Student: Which surface of this Terrabacteria group nucleotidyltransferase domain-containing protein does our nanobody cover?

The target is: MISLIDAKTLNADEIAWLQEVYRTILRHIPHARLILYGSTARGSRTPESDYDLIVLTPQPLPPALRDMVRAEIYDIELTHNLVLSILFLDVAEWERLRCWQHPFWHNVSREGIVIE

The starting binder is: QVQLQESGGGLVQAGGSLRLSCAASERLFSTFYMGWFRQAPGREREFLAQIDWSGGTTYYAESVKDRTTISRDNAKNTVYLEMNNLNADDTGIYFCAALRFSRGGNSELLIYWGQGTQVTVSS

Predicted starting complex, target first:
């Protein structure tokens, strides 16, 4: 994975609303991390492509809190005319994928952009 | 319940070959990735190889890829590990494992482990 400041595949508007999404997540989930992956992270997206995001949480996320966070992010989608595909994982799940060397983990680790 | 059972461990001479089998329940075999891991004393469990549910895609740890083969026999619900040119660093407990990761509306990560089989490489 690389940091947001090292990413060359994102424009200023994308950086700005990604940071808005991350701030929204942090209001509800302290110490969460946000990772962009998929075609946008690779630089192969089209204007109509989804943005694929992982919200990495330190603890398993209660369904009610997850739904609240999705609803607030939906307001950002509407404001910026975006389609976000959001996957919530906790650190323990991420570690199990790493230990297994699962193809998903491998791809995200290679191409992912950490939003800070 | 999900059951995985390894066999084929034991004492092997350095330079020799390892051939392990893992029998899996029928439910696991059709929808799970199957994999092999090992654990040397005092070390973390180490990934070796995996094979997808169709048998079409394999992946190997870089450290062993040149001497290791994973394969499956769908008729017998069995996955195999072959490893050649063994040395003392290959001594440890070898585990079969099954994993399914679903990324739909609610993600689900399931992993099951076998009991392990001891492999000891002598000089």
């Amino acid at each position: 994975m690389i940091s947001l400041i090292d990413a060359k595949t994102l424009n200023a508007d994308e950086i700005a609303w990604l940071q808005e999404v991350y701030r929204t997540i942090l209001r509800h989930i302290p110490h969460a991390r946000l990772i962009l992956y998929g075609s946008t992270a690779r630089g192969s997206r089209t204007p109509e492509s989804d943005y694929d995001l992982i919200v990495l949480t330190p603890q398993p996320l209660p369904p009610a809190l997850r739904d609240m966070v999705r609803a607030e992010i939906y307001d950002i989608e509407l404001t910026h005319n975006l389609v976000l595909s959001i996957l919530f994982l906790d650190v323990a799940e991420w570690e199990r994928l790493r230990c297994w060397q699962h193809p998903f983990w491998h791809n995200v680790s290679r191409e992912g952009i950490v939003i800070e | 319940q999900v059951q995985l059972q390894e066999s084929g461990g034991g004492l092997v001479q350095a330079g020799g070959s390892l051939r392990l089998s893992c029998a899996a329940s029928e439910r696991l075999f059709s929808t799970f990735y199957m994999g092999w891991f090992r654990q040397a004393p005092g070390r973390e469990r180490e990934f070796l190889a995996q094979i997808d549910w169709s048998g079409g895609t394999t992946y190997y740890a870089e450290s062993v890829k040149d001497r290791t083969t994973i394969s499956r026999d769908n008729a017998k619900n069995t996955v195999y590990l072959e490893m050649n040119n063994l040395n003392a660093d290959d001594t440890g407990i070898y585990f079969c494992a099954a994993l399914r990761f679903s990324r739909g509306g609610n993600s689900e990560l399931l992993i099951y482990w076998g009991q392990g089989t001891q492999v000891t490489v002598s000089s």

Tutor: Mainly a helical stretch from target Glu93 to His106, including a short loop, plus the strand around Leu87 and the helical Arg66. Binder framework and CDR residues surround target Trp100, while CDR3 reaches across the rest. Numbering is sequential along each chain, with no antibody scheme. All structures and binding effects here are computed, not measured in a laboratory.

Student: Taking the starting binder as the reference, is M34N+F101I likely to reinforce the interaction?

Tutor: No, it likely undermines it. Binder Met34 in CDR1 only grazes target Trp100, but Phe101 in CDR3 lies against target Leu89, Leu97, His102 and Phe104. The variant has no reliable pose, and either replacement could be responsible.

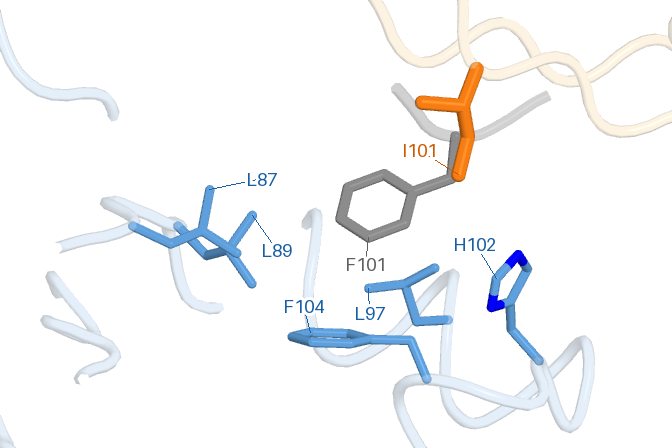
F101I overlaid on the reference pose, old side chain gray and new orange, with target Leu97, His102 and Phe104 in blue. Throughout, dashed lines are the polar contacts of just the one model drawn; the text goes by what most predictions agree on, which may be fewer bonds.

Student: How would you characterise the outcome of G35W+F101V?

Tutor: Predicted binding is severely impaired, with no dependable pose. Tryptophan may crowd binder position 35, where glycine skims target Trp100, and valine may underfill the space Phe101 occupies.

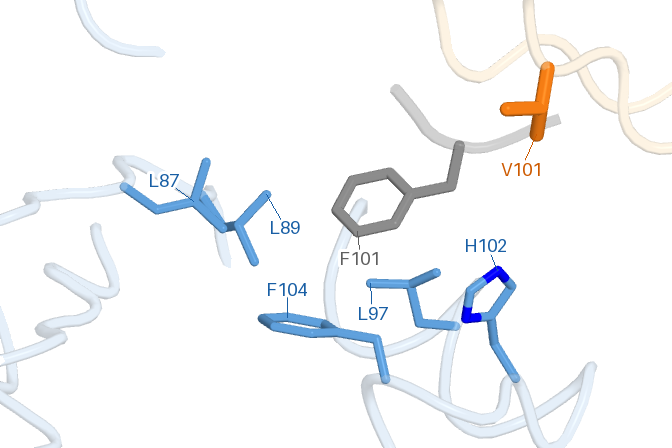
F101V overlaid on the reference pose, near target Leu89, Leu97 and Phe104.

Student: Is Q50F+R103W a help, a hindrance, or neither?

Tutor: A major predicted hindrance. Binder Gln50 in CDR2 hydrogen-bonds to target Trp100, which a phenylalanine side chain cannot do, and binder Arg103 rests on target Leu87 and Phe104. No clear pose emerges to separate the effects.

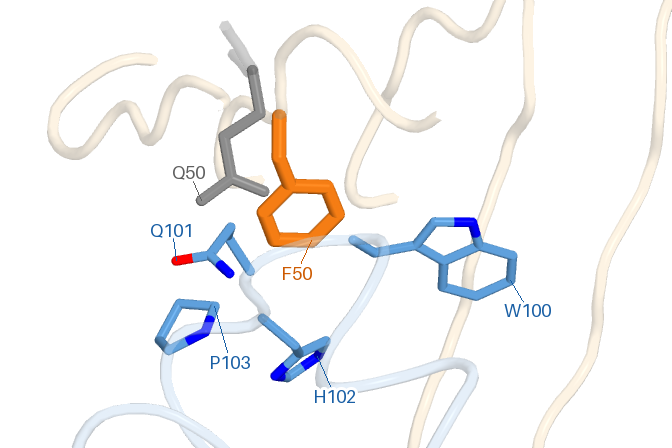
Q50F beside target Trp100, Gln101, His102 and Pro103.

Student: Say we engineer in N106Y. Gain, loss, or no real change?

Tutor: A predicted loss, and the pose becomes uncertain. Binder Asn106 hydrogen-bonds to target Arg66; the much longer tyrosine probably cannot reproduce that geometry.

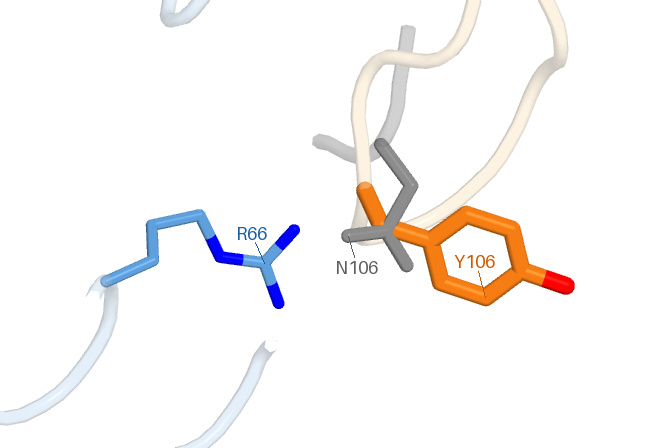
N106Y with target Arg66.

Student: Would F101K count as affinity-maturing?

Tutor: No, predicted affinity erodes sharply, and the binder finds no convincing placement. Putting a charge against the target's largely hydrophobic patch around Leu97 and Phe104 is presumably costly.

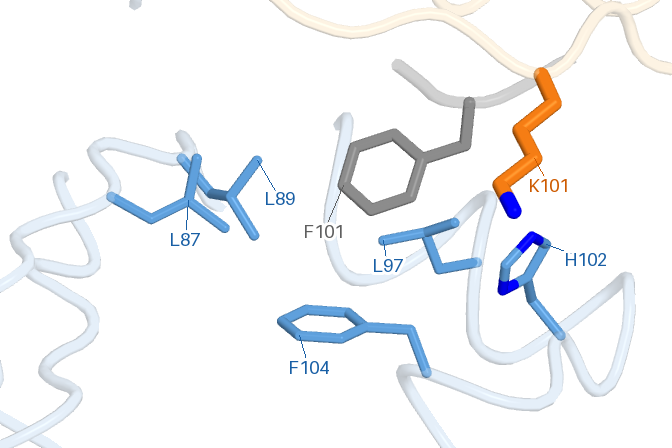
F101K overlaid on the reference pose, near target Leu97, His102 and Phe104.

Student: How does L109V compare with the reference?

Tutor: It is predicted to outperform it, and becomes the reference. Binder Leu109 in CDR3 touches target Glu93, Arg96 and Leu97. Valine keeps the Glu93 and Leu97 packing and adds backbone hydrogen bonds to Glu93 and Arg96, perhaps because a shorter side chain lets the loop approach. Binder Gln50 also gains packing on target Trp100, although contacts with target Pro103 and Leu89 lapse.

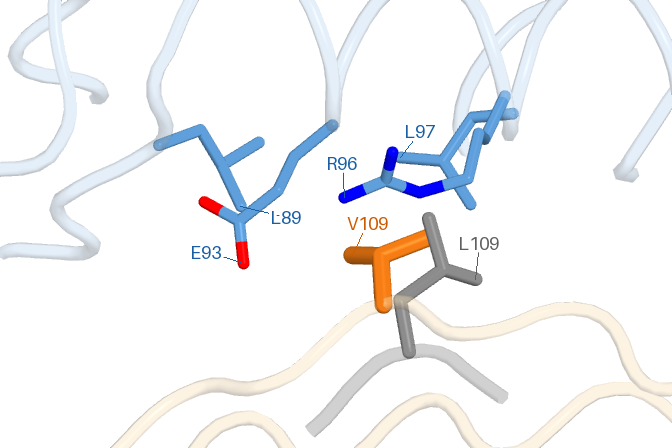
L109V beside target Glu93, Arg96 and Leu97.

Student: Is Q50H+G104R likely to reinforce the interaction?

Tutor: Yes, it likely does, and both replacements carry forward. Binder His50 packs against target Trp100 as glutamine does, but its hydrogen bond goes to that residue's backbone. Binder Tyr59 gains a hydrogen bond to target Gln101, and packing returns on target Pro103 and Arg96. Binder position 104 makes no lasting contact either way, though an indirect contribution remains possible.

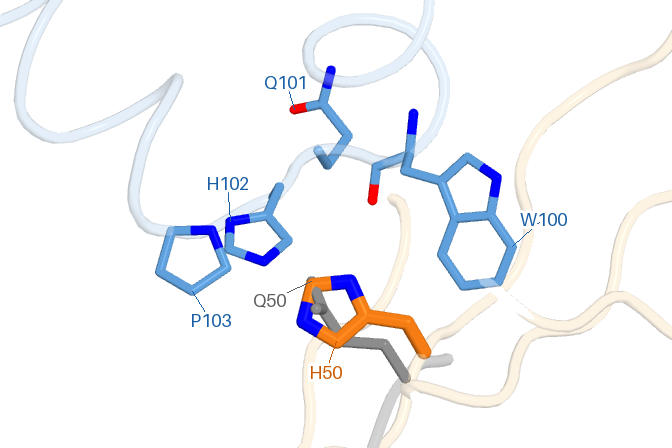
Q50H with target Trp100, Gln101, His102 and Pro103.

Student: What is the outcome of H50Q+V109F?

Tutor: Greatly impaired binding is predicted, without a trustworthy pose. Glutamine is tolerated at binder position 50 in earlier designs, so I suspect phenylalanine is too bulky against the target helix bearing Glu93 and Arg96, though this pair cannot prove it.

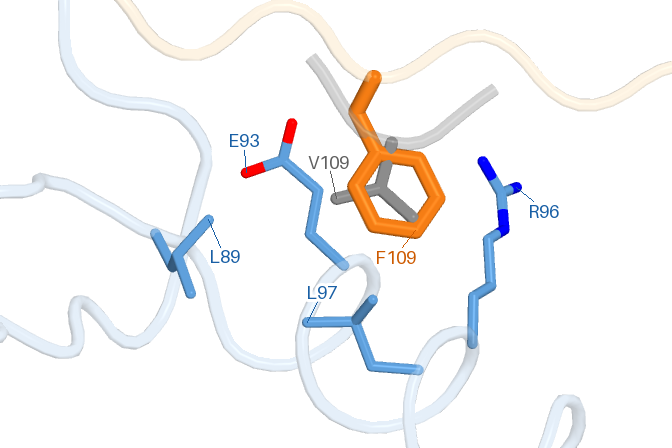
V109F beside target Glu93, Arg96 and Leu97.

Student: What is your verdict on A98G+L99N?

Tutor: A large hindrance, as modelled. Binder position 98 only brushes target Trp100 either way. Binder Leu99 contacts target Trp100 and His102, whereas asparagine keeps only Trp100. Binder His50 shifts its hydrogen bond to the target Gln101 backbone, and Val109 loses some hold on the helix. Added polarity and flexibility may unsettle CDR3.

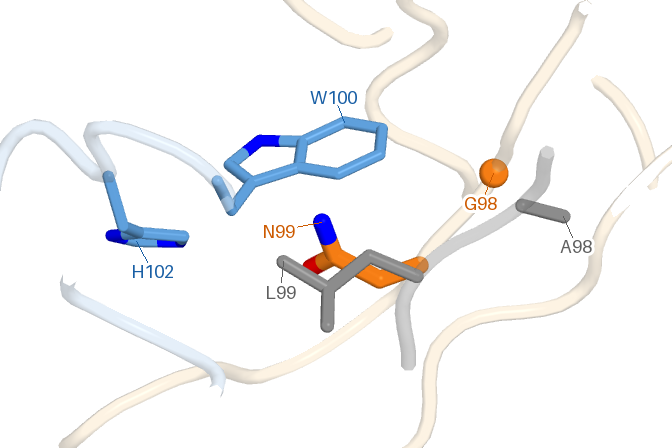
A98G+L99N near target Trp100 and His102.

Student: With F101Y+S107R, is there a gain, a loss, or no real change?

Tutor: A heavy predicted loss, with no settled pose. Binder Phe101 and Ser107 both touch target Leu87 in the reference. An added hydroxyl and a long, charged side chain could each fit poorly by that hydrophobic residue.

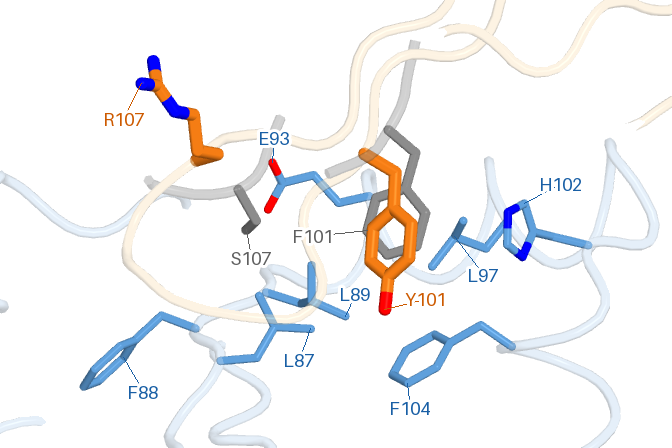
F101Y+S107R near target Leu87, Leu97 and Phe104.

Student: Does Y33R+L99Y mature affinity?

Tutor: No, computed affinity drops steeply and the placement is unreliable. Binder Tyr33 in CDR1 and Leu99 both lean on target Trp100 and His102. Charge at the first or bulk at the second may spoil that fit.

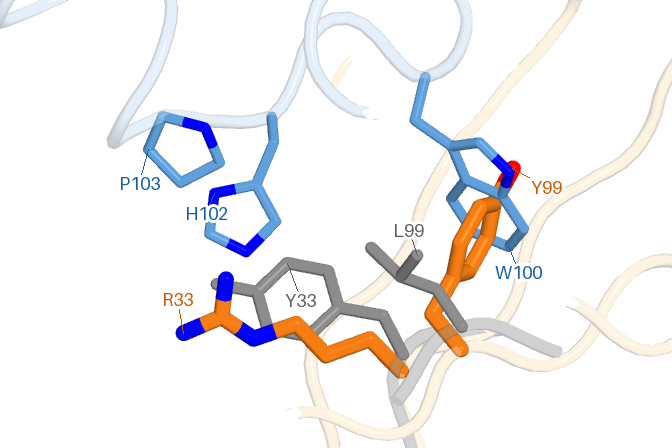
Y33R+L99Y overlaid on the reference pose, near target Trp100, His102 and Pro103.

Student: How does E108R+V109L measure up to the reference?

Tutor: It matches it closely in predicted affinity, so the reference stays. Binder Glu108 hardly reaches target Glu93. Arginine forms a salt bridge with it, packs against target Leu87 and Leu89, and hydrogen-bonds to the Phe88 backbone. Binder Leu109, however, gives up valine's backbone hydrogen bonds and its contact with target Leu97. The effects may cancel.

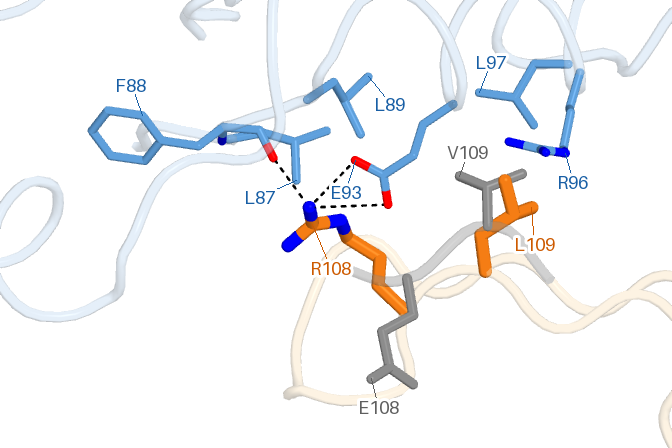
E108R+V109L with target Leu87, Phe88, Leu89 and Glu93.

Student: Is Y33L+F101L likely to strengthen the interaction?

Tutor: No, it is likely left as is, and the reference stands. Binder Leu33 keeps target Trp100 and His102 but loses Pro103, while binder Leu101 retains only target Phe104. The thinner contacts do not explain the level result, but evidently neither position strictly needs a ring.

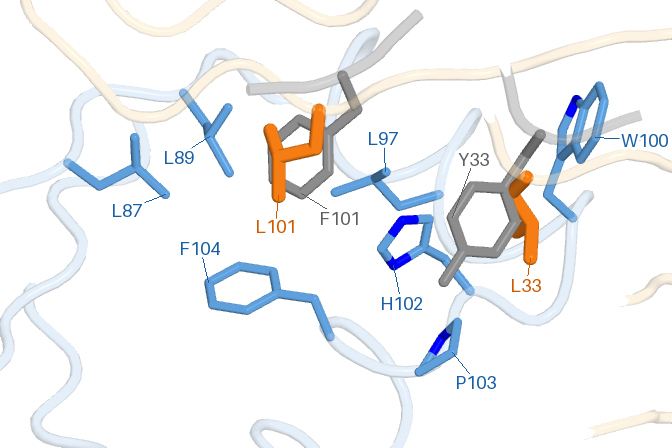
Y33L+F101L near target Trp100, His102, Pro103 and Phe104.

Student: How would you describe the outcome of F101P+S102D?

Tutor: Binding is expected to be badly impaired, and no firm pose appears. Proline removes the binder's ring from target Phe104 and constrains the CDR3 backbone. Aspartate adds charge where binder Ser102 grazes target Leu87. Either could matter.

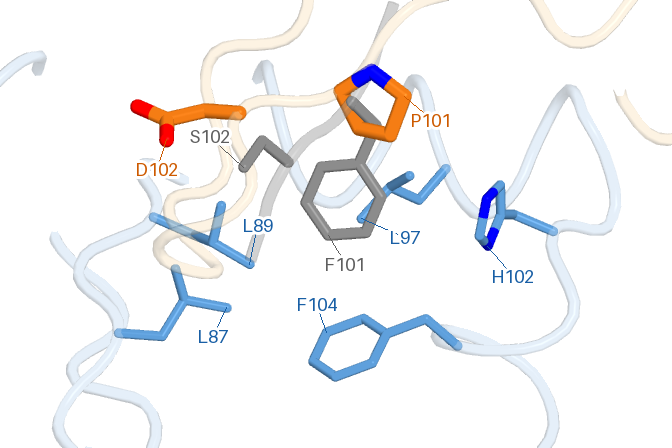
F101P+S102D overlaid on the reference pose, near target Leu87, Leu97 and Phe104.

Student: Does Y33S+R103Y help, hinder, or neither?

Tutor: Neither, really, by prediction, so it is not kept. Binder Tyr103 rests on target Phe104 as arginine does. Binder Ser33 surrenders nearly all of tyrosine's packing, and Tyr59 loses its hydrogen bond to target Gln101. Why this costs so little is unclear.

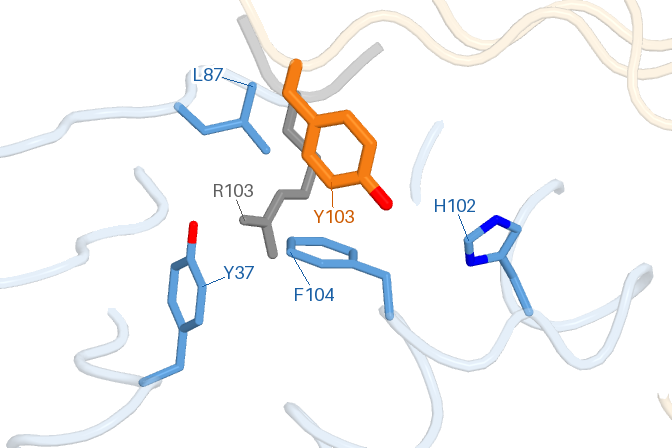
R103Y with target Tyr37, Leu87, His102 and Phe104.

Student: Suppose we introduce G35D+A97N. Gain, loss, or no real change?

Tutor: A large computed loss, with no credible pose. Binder Gly35 and Ala97 are tiny residues bordering target Trp100. Larger, polar ones probably leave too little room for its ring.

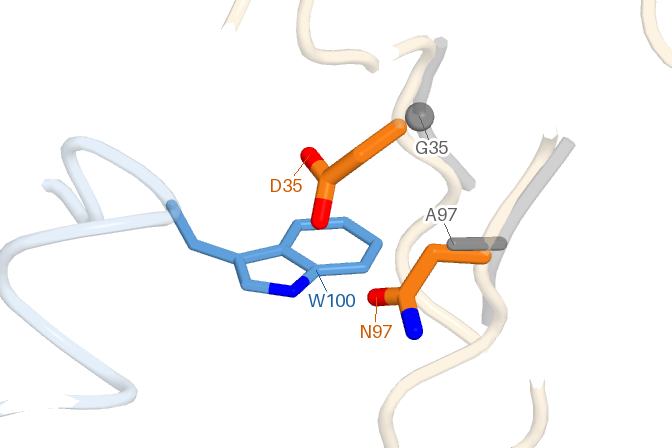
G35D+A97N overlaid on the reference pose, beside target Trp100.

Student: Would N106S+V109N be affinity-maturing?

Tutor: No, it strongly erodes predicted affinity. Binder Ser106 loses asparagine's hydrogen bond to target Arg66. Binder Asn109 hydrogen-bonds to target Glu93 but abandons valine's packing on the helix. Both plausibly contribute.

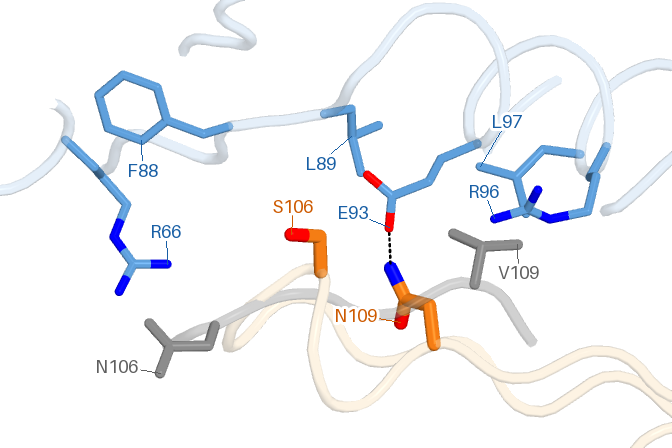
N106S+V109N near target Arg66, Glu93, Arg96 and Leu97.

Student: Where does Y33F+I111E stand against the reference?

Tutor: It is predicted to outperform it, and becomes the reference. Binder Phe33 preserves tyrosine's packing on target Trp100, His102 and Pro103. Binder Glu111 in CDR3 still lies against target Arg96, whose charge may suit it, and swaps isoleucine's packing on Trp100 for a hydrogen bond. Binder Val109 loses its backbone hydrogen bonds, so those seem dispensable. Neither replacement can be credited alone.

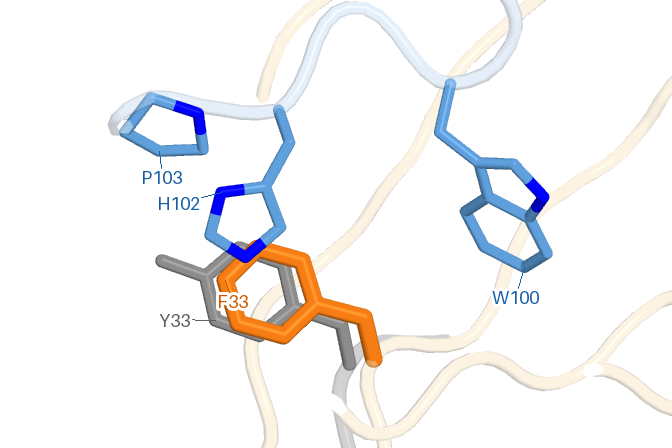
Y33F against target Trp100, His102 and Pro103.

Student: Which design is best overall?

Tutor: That one, carrying Y33F+Q50H+G104R+L109V+I111E. It has a confidently modelled interface and is predicted to bind far better than the start.

Its sequence is: QVQLQESGGGLVQAGGSLRLSCAASERLFSTFFMGWFRQAPGREREFLAHIDWSGGTTYYAESVKDRTTISRDNAKNTVYLEMNNLNADDTGIYFCAALRFSRRGNSEVLEYWGQGTQVTVSS

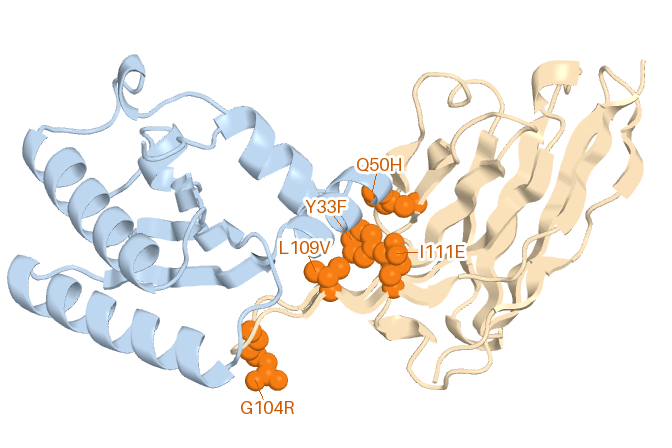
The whole final complex, target pale blue and binder pale orange, with side chains that differ from the start as orange spheres.

Student: So what does this target want from a binder?

Tutor: The predictions favor enclosing target Trp100 with binder Phe37, Phe47 and Leu99, keeping Gly35 and Ala97 small, and offering hydrogen bonds from His50 and Glu111. Binder position 33 is more forgiving, with phenylalanine in the best design.

In CDR3, they favor phenylalanine at 101 against target Leu97 and Phe104, with leucine tolerated in one pairing, asparagine at 106 for target Arg66, and compact, hydrophobic valine at 109. They argue against lysine at 101 and tyrosine at 106. Less certainly, since the evidence comes from paired replacements, they disfavor bulk at 35 and 97, and aromatic or polar side chains at 99 and 109.